Scientist: The target is the cobalamin biosynthesis protein CbiX from Betaproteobacteria: MNVAQATPLKTQPAVTTGILLFAHGSRDPVWRTPFERVLVRVSQTHTGPVALGFLEHMQPDFKQVSADLIGQGATHIRVVPLFLAAGGHVRQCIPDLIGHARIAYPSVQFESTPPLGESERVIDVLTDIALGQHEPVT

The starting minibinder is: SIFTERDERALDELADVLEFLVHFYNEFKEDGYDDDARVYEKLINIVREFIRKIVEKYGVSLEDFLDYVFNN

In silico complex, binder last:
């Protein structure tokens, strides 16, 4: 049920933001699970489409997930890299993938957040864990 | 256990993080992405030092602790 009636004629097109969670992938399928837990939690809060894709070794890949989100109505895609490390390989791959996607879907806006490993937030979380002080949000 | 509940919880979580970091370090090394692996190595060293500081309060060496956790 759509509580908000579609706006009358002559309004701006609606913005639908899809979240593309993007992980490296692993040869060992057990390592899919931590990223699927992120997918579940984001999906519980975000009101637009959310999907999880992988750079290597696992499916779906970036192209497949982009197409999936767009097929669900995304007009904007926020790429969220779930990498702790952002060395040379990872740092280069994401802009290249976004560039290709922009060519394939020129009417869709793509943006990316920085990889997690470039953030002091990771050190802060590890410090909190070591001190027995990590804050349970709940 | 010789650890307090707080320290035992911290050690359990840090060991899980270490396992994650070592796994992906090895994946990047196997793929030949040494620069990416080096970032994981730095984080591994940080986590190892956090674990060391906790276990040494109890007279336990880091290496004995890691051997116990990952080999049993």
């Amino acid at each position: 049920m759509n509580v908000a009636q579609a706006t009358p004629l002559k309004t701006q097109p609606a913005v639908t933001t899809g979240i593309l969670l993007f992980a490296h992938g692993s040869r060992d399928p057990v390592w899919r699970t931590p990223f699927e837990r992120v997918l579940v939690r984001v999906s519980q809060t975000h009101t637009g489409p959310v999907a999880l894709g992988f750079l290597e070794h696992m499916q779906p890949d970036f192209k497949q997930v982009s197409a999936d989100l767009i097929g669900q109505g995304a007009t904007h895609i926020r790429v969220v890299p779930l990498f702790l490390a952002a060395g040379g390989h990872v740092r280069q791959c994401i802009p290249d993938l976004i560039g290709h996607a922009r060519i394939a879907y020129p009417s869709v806006q793509f943006e990316s957040t920085p990889p997690l490993g470039e953030s002091e937030r990771v050190i802060d979380v590890l410090t909190d864990i070591a001190l027995g002080q990590h804050e349970p949000v709940t | 256990s010789i650890f307090t509940e707080r320290d035992e919880r911290a050690l359990d979580e840090l060991a899980d993080v270490l396992e994650f970091l070592v796994h992906f370090y090895n994946e990047f090394k196997e793929d030949g992405y040494d620069d990416d692996a080096r970032v994981y190595e730095k984080l591994i060293n940080i986590v190892r030092e956090f674990i060391r500081k906790i276990v040494e309060k109890y007279g336990v060496s880091l290496e004995d602790f890691l051997d116990y956790v990952f080999n049993n």

All structures and binding outcomes here are computed predictions, not measurements.

What would you anticipate from A10N/E27K/F50M in the binder?

Colleague: A large predicted decline. The binder's E27 forms a salt bridge with target R27, so lysine may introduce repulsion. A10 and F50 both rest against target A130 and could also matter. The variant has no reliable pose.

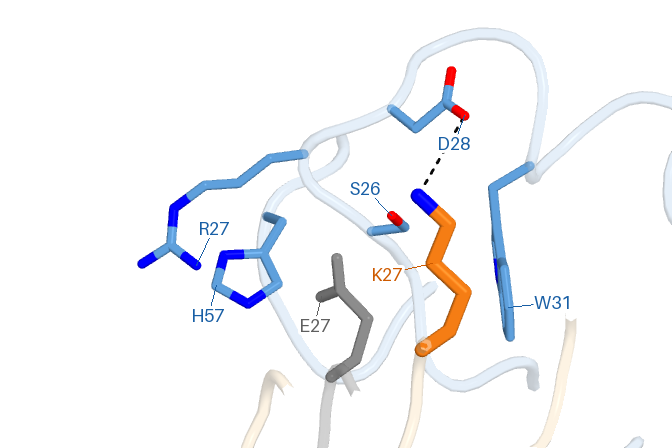
E27K near target S26 and R27, with the old side chain gray, the new one orange and target residues blue. Each close-up shows one of several predicted models, with close polar atoms joined by dashes; the text counts only contacts that most of the models share.

Scientist: Does R6Y/A10W/Y33L gain or lose affinity against the parent sequence?

Colleague: It loses predicted affinity, and its placement is uncertain. Tryptophan may be too bulky where A10 meets target A130. R6's hydrogen bond to the target's L131 backbone and Y33's packing against target H89 are also at risk.

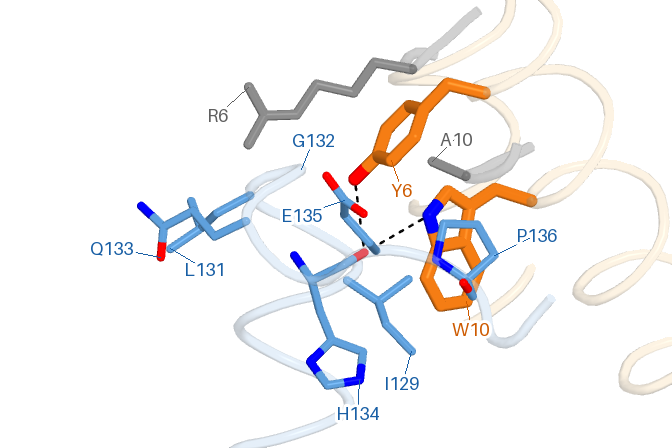
R6Y/A10W near target I129, L131 and G132.

Scientist: Is F20L/D36Y/F50Y bad news for binding?

Colleague: Yes, predicted binding is far worse. D36 hydrogen-bonds to the target backbone at G88 and V90, a loop that probably suits a small carboxylate better than an aromatic ring. Without a dependable pose, the other mutations remain suspects too.

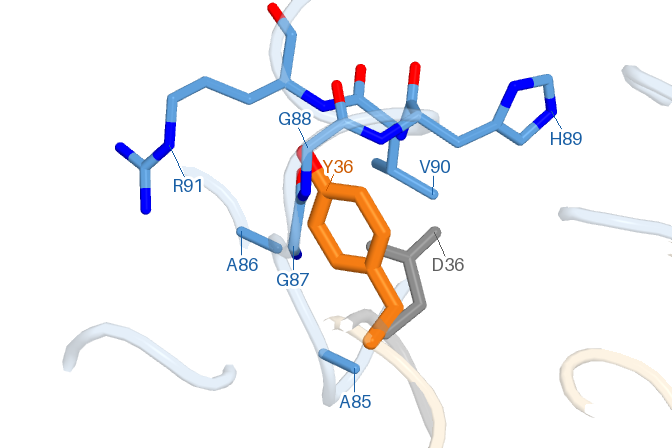
D36Y overlaid on the parent pose, near target G88 and V90.

Scientist: Is binding diminished in E27N/F28I/D36Q?

Colleague: Yes, greatly, in a prediction with no settled pose. The mutations remove the negative charges facing target R27 and the G88 loop, possibly loosening both attachments, and shrink the side chain against target H24 and V90.

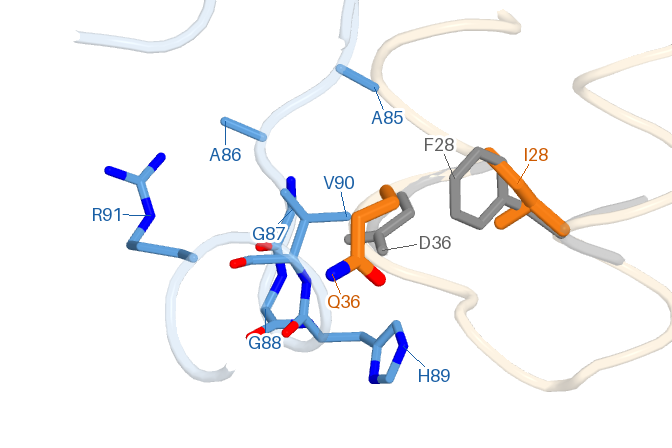
D36Q/F28I overlaid on the parent pose, near target H89 and V90.

Scientist: Claim: E19D/L21F/Y33W binds better than the parent sequence. Agree or disagree?

Colleague: Disagree; it's predicted to be about equal and isn't kept. D19 still meets target W31, and W33 still meets target H89. F21 packs more fully against target L84, perhaps offset by hydrogen bonds lost from the binder's E13 and D36.

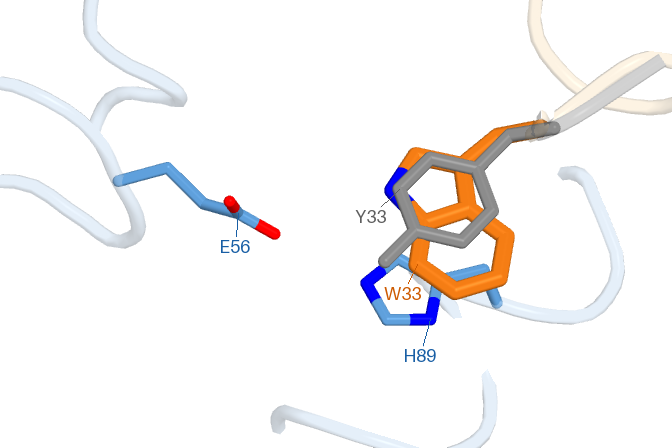
Y33W near target E56 and H89.

Scientist: What would you expect from D36Y/Y40G/F50M?

Colleague: A steep predicted decline, with no trustworthy pose. Besides the loss of the loop-binding aspartate, glycine removes the ring covering target L84 and A85 and may destabilize the binder's second helix.

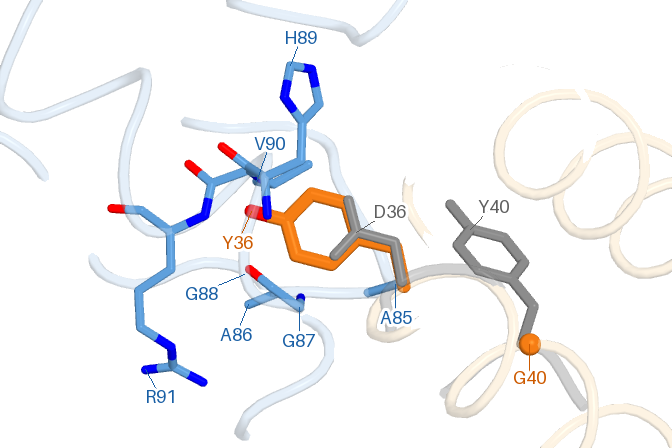
D36Y/Y40G overlaid on the parent pose, near target A85 and G88.

Scientist: Does E13L/H23V/D36L gain or lose affinity?

Colleague: It loses much of its predicted affinity and cannot be placed reliably. The original side chains hydrogen-bond to target H134, S26 and the G88 loop, respectively. Their hydrocarbon replacements cannot, which plausibly explains the loss.

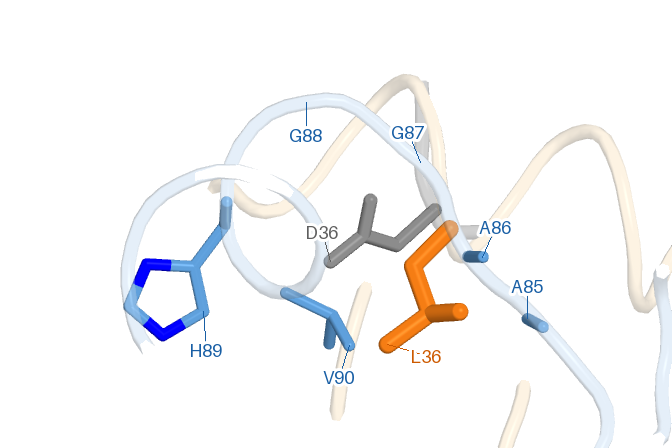
D36L overlaid on the parent pose, near target G88 and V90.

Scientist: Is E13T/D36L/V47I bad news?

Colleague: Yes, very bad for predicted binding, and the pose is unresolved. Leucine again cannot supply D36's hydrogen bonds, threonine may fall short of target H134, and isoleucine adds bulk beside target L126.

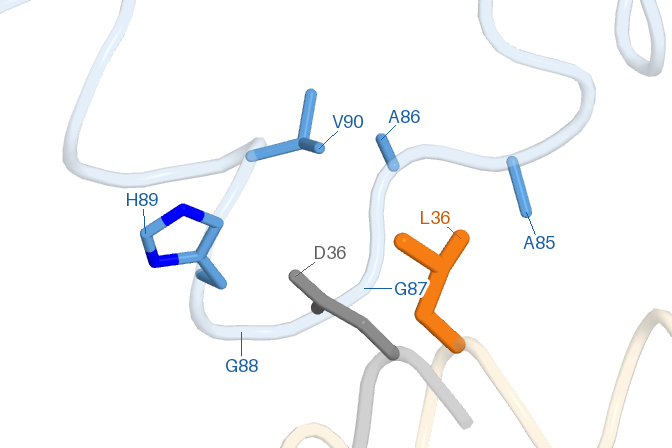
D36L near target G87, G88 and H89.

Scientist: Is binding diminished in V17Y/F20M/F28I?

Colleague: No, predicted binding is enhanced, and this becomes the parent sequence. Along the first helix, Y17 retains target L126, M20 keeps target W31 while trading F35 for P34 and L84, and I28 keeps target H24 but releases V90. The binder's F24 also gains target L84, and its D35 bonds to the target's G88 backbone, although E27 loses its salt bridge. Flexible methionine may fit this hydrophobic patch better, but the trial isolates no mutation.

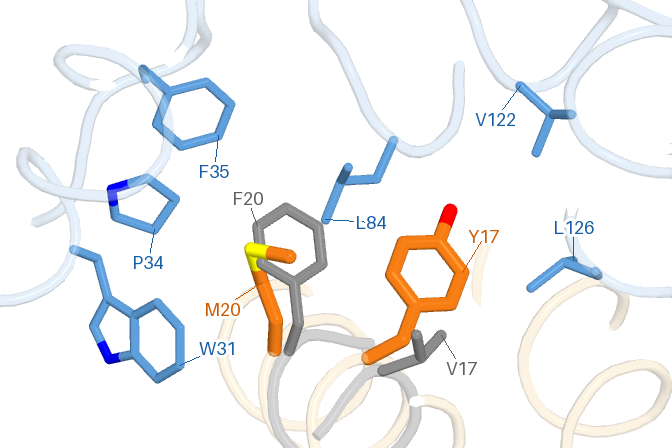
F20M/V17Y near target W31, P34, L84 and L126.

Scientist: Claim: E27L/D31N/F50E is a better binder. Agree?

Colleague: Disagree; it's predicted to bind far worse, with no clear pose. Leucine cannot reproduce E27's hydrogen bonds to target S26 and R27, and asparagine cannot make D31's salt bridge to that arginine. E50 puts charge where phenylalanine covered hydrophobic target L126 and A130.

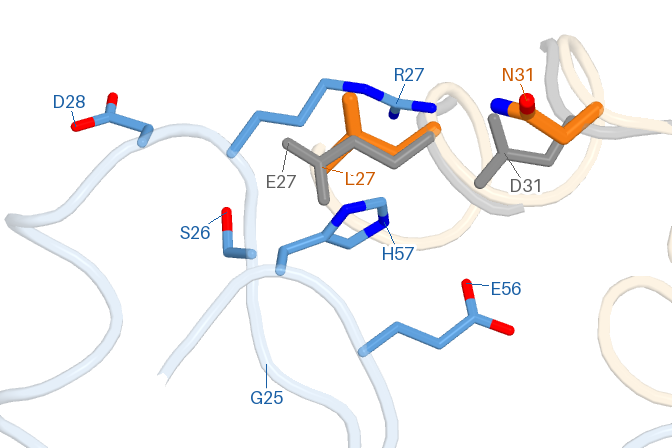
E27L/D31N overlaid on the parent pose, near target S26 and R27.

Scientist: What would you anticipate from L14V/L43I/I46T?

Colleague: A large predicted decline. The shorter V14 loses target I129 and A130, and T46 loses target I123. I43 picks up target A85, but the binder's Y17, F50 and I54 each shed packing, suggesting a looser hold on the target helix around L126.

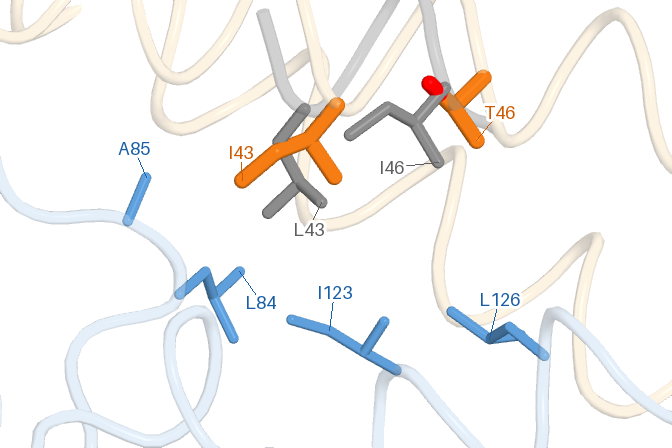
L43I/I46T near target L84, A85 and I123.

Scientist: Does E19K/M20F/F24Y gain or lose affinity?

Colleague: It loses predicted affinity. K19 only grazes target W31, F20 adds target F35, and Y24 exchanges packing on target L84 for a hydrogen bond to W31's backbone. The binder's D35 loses its bond to target G88, while contacts with target R27 improve. These mixed changes don't clearly explain the result.

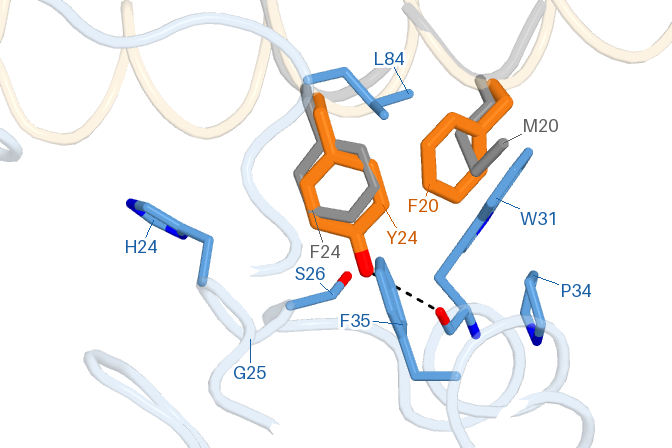
F24Y/M20F near target W31, F35 and L84.

Scientist: Is Y33H/Y40R/I54L bad news?

Colleague: Yes, predicted binding falls sharply, leaving the pose uncertain. Arginine may bring an unwelcome charge where Y40 covers target L84 and A85. The other mutations could disturb packing at target H89 and A130.

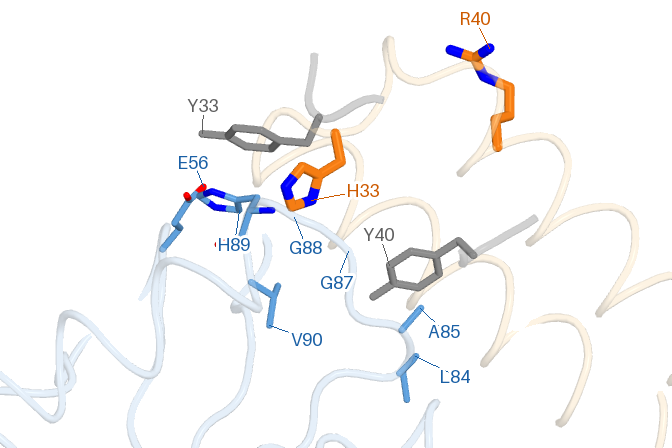
Y40R/Y33H overlaid on the parent pose, near target L84, A85 and H89.

Scientist: Is binding diminished in E13P/D36E/V47A?

Colleague: Yes, severely, in a prediction lacking a reliable pose. The parent's D36 bonds to the target backbone from G87 through V90, and glutamate may be too long despite its matching charge. Proline may also distort the first helix, and alanine offers target L126 less surface.

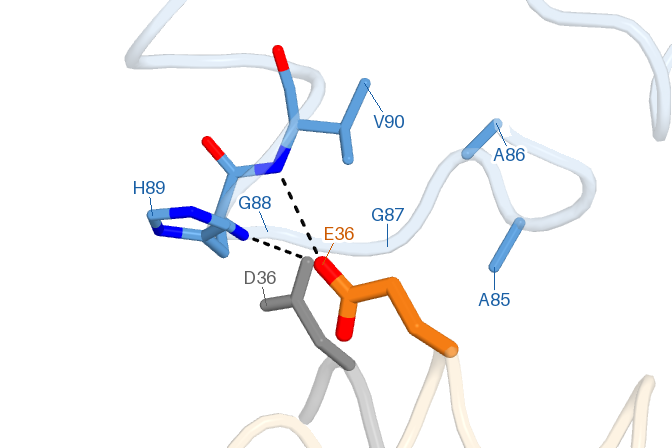
D36E near target G87 through V90.

Scientist: Claim: A10S/D35T/V39E binds better. Agree or disagree?

Colleague: Agree; it's predicted to bind better and becomes the parent sequence. S10 keeps alanine's packing on target I129 and adds a hydrogen bond to its backbone. T35 preserves the bond to target G88, while E39 keeps target A86 but loses A85. Serine's small hydroxyl group is a plausible contributor, though its effect isn't isolated.

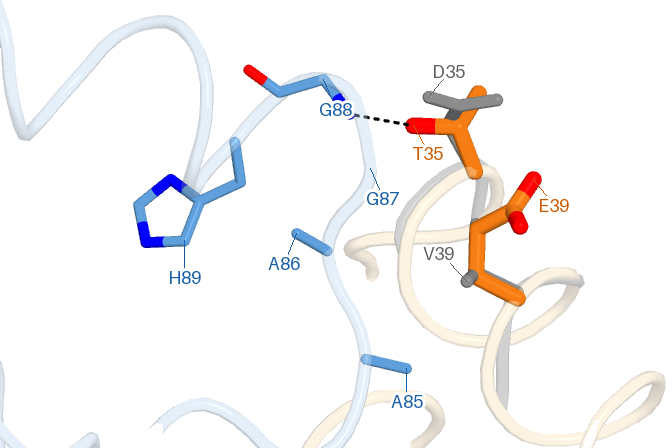
V39E/D35T near target A86 and G88.

Scientist: What would you expect from E27Q/D36P/E39D?

Colleague: A large predicted decline, without a dependable pose. Proline cannot make D36's hydrogen bonds to the target loop. Neutralizing E27 beside target R27 and shortening E39 beside target A86 may add to the cost.

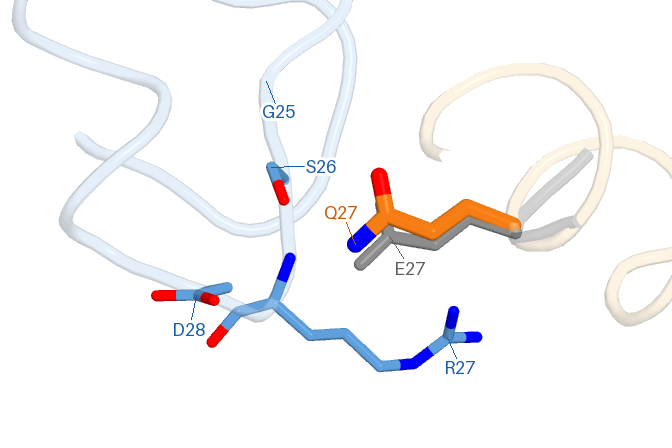
E27Q overlaid on the parent pose, near target S26 and R27.

Scientist: Does E19K/L21A/F50L gain or lose affinity?

Colleague: It gains predicted affinity and is carried forward. K19 and A21 largely withdraw from target W31 and L84, while L50 keeps target L126 and A130 but drops T127. The binder's L43 now packs against target L84, and its V47 leaves target L126. Smaller side chains may let the helices settle, but the contacts don't establish why.

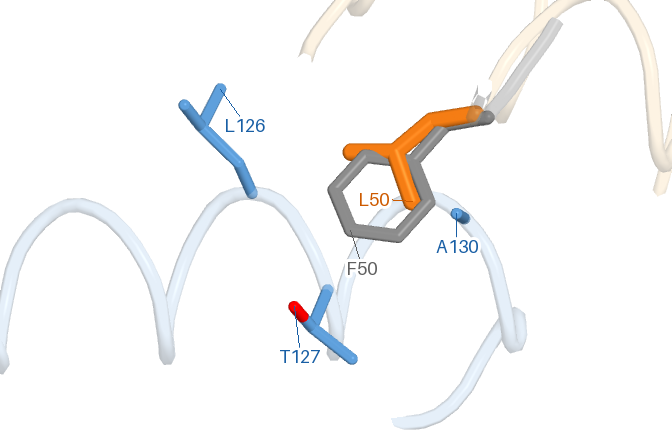
F50L near target L126, T127 and A130.

Scientist: Is E13G/E39G/L43F bad news?

Colleague: Yes, predicted binding is far weaker. F43 extends beyond target L84 to V122, I123 and L126, but G13 loses target I129 and the hydrogen bond to H134, and G39 loses target A86. Both glycines may also destabilize their helices.

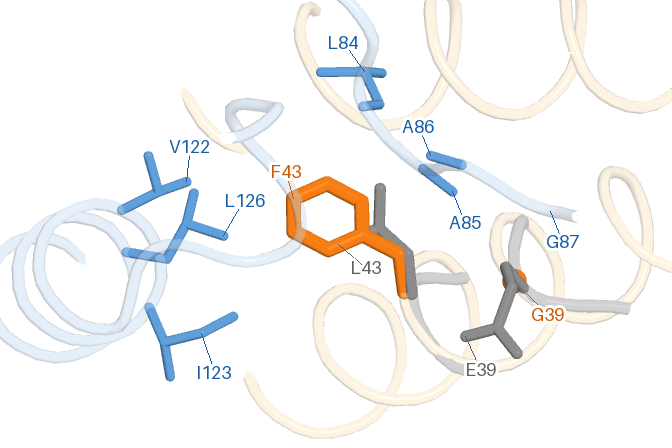
L43F/E39G near target L84, A86, I123 and L126.

Scientist: Is binding diminished in D31R/L43P/I46V?

Colleague: Yes, heavily, according to the prediction, and no pose is convincing. Arginine replaces D31's attraction to target R27 with likely repulsion. Proline may kink the second helix where L43 meets target L84, whereas I46 only brushes target I123.

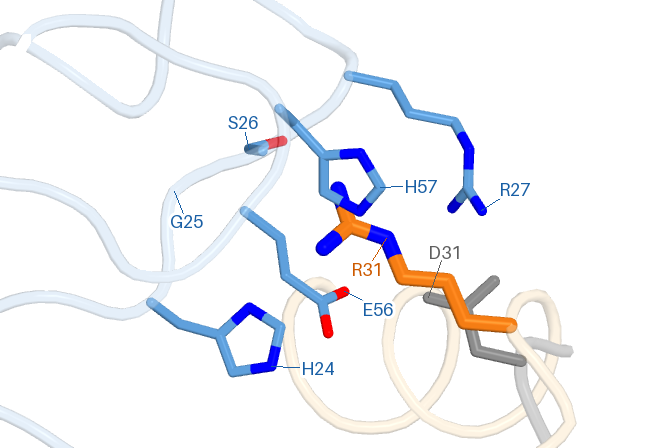
D31R overlaid on the parent pose, near target R27 and E56.

Scientist: Which design is best overall?

Colleague: The one combining V17Y/F20M/F28I, A10S/D35T/V39E and E19K/L21A/F50L. It has a confidently modeled interface and is predicted to bind far better than the start.

Its sequence is: SIFTERDERSLDELADYLKMAVHFYNEIKEDGYDTDAREYEKLINIVRELIRKIVEKYGVSLEDFLDYVFNN

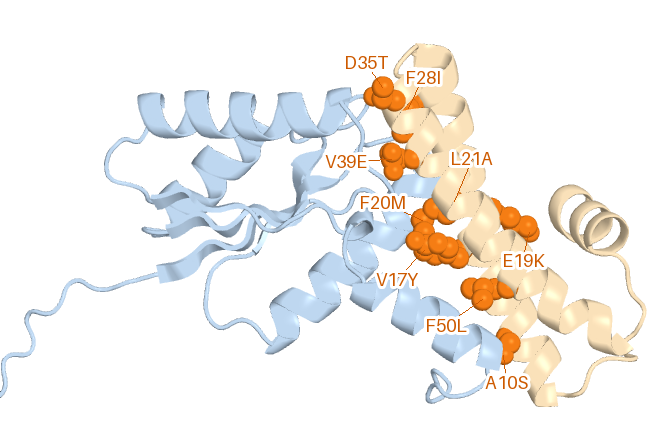
The final complex, with the target pale blue, the binder pale orange and side chains differing from the start as orange spheres.

Scientist: What does this target want from a binder?

Colleague: The predictions favor polar anchors around a hydrophobic center. The binder's short, acidic D36 holds the target backbone from G87 to V90, with T35 alongside. Acidic E27 and D31 engage the target's S26 and R27, while small S10 and longer E13 hydrogen-bond to target I129 and H134.

Between them, the favored side chains are flexible M20 and aromatic F24 against target W31, Y17, Y40 and L43 against target L84, and aliphatic L14, L50 and I54 against target A130.

Because the mutations come in groups, individual preferences remain inferences. Still, the predictions argue against replacing D36, removing the charges facing target R27, putting charge at binder positions 40 or 50, and introducing glycine or proline into the helices.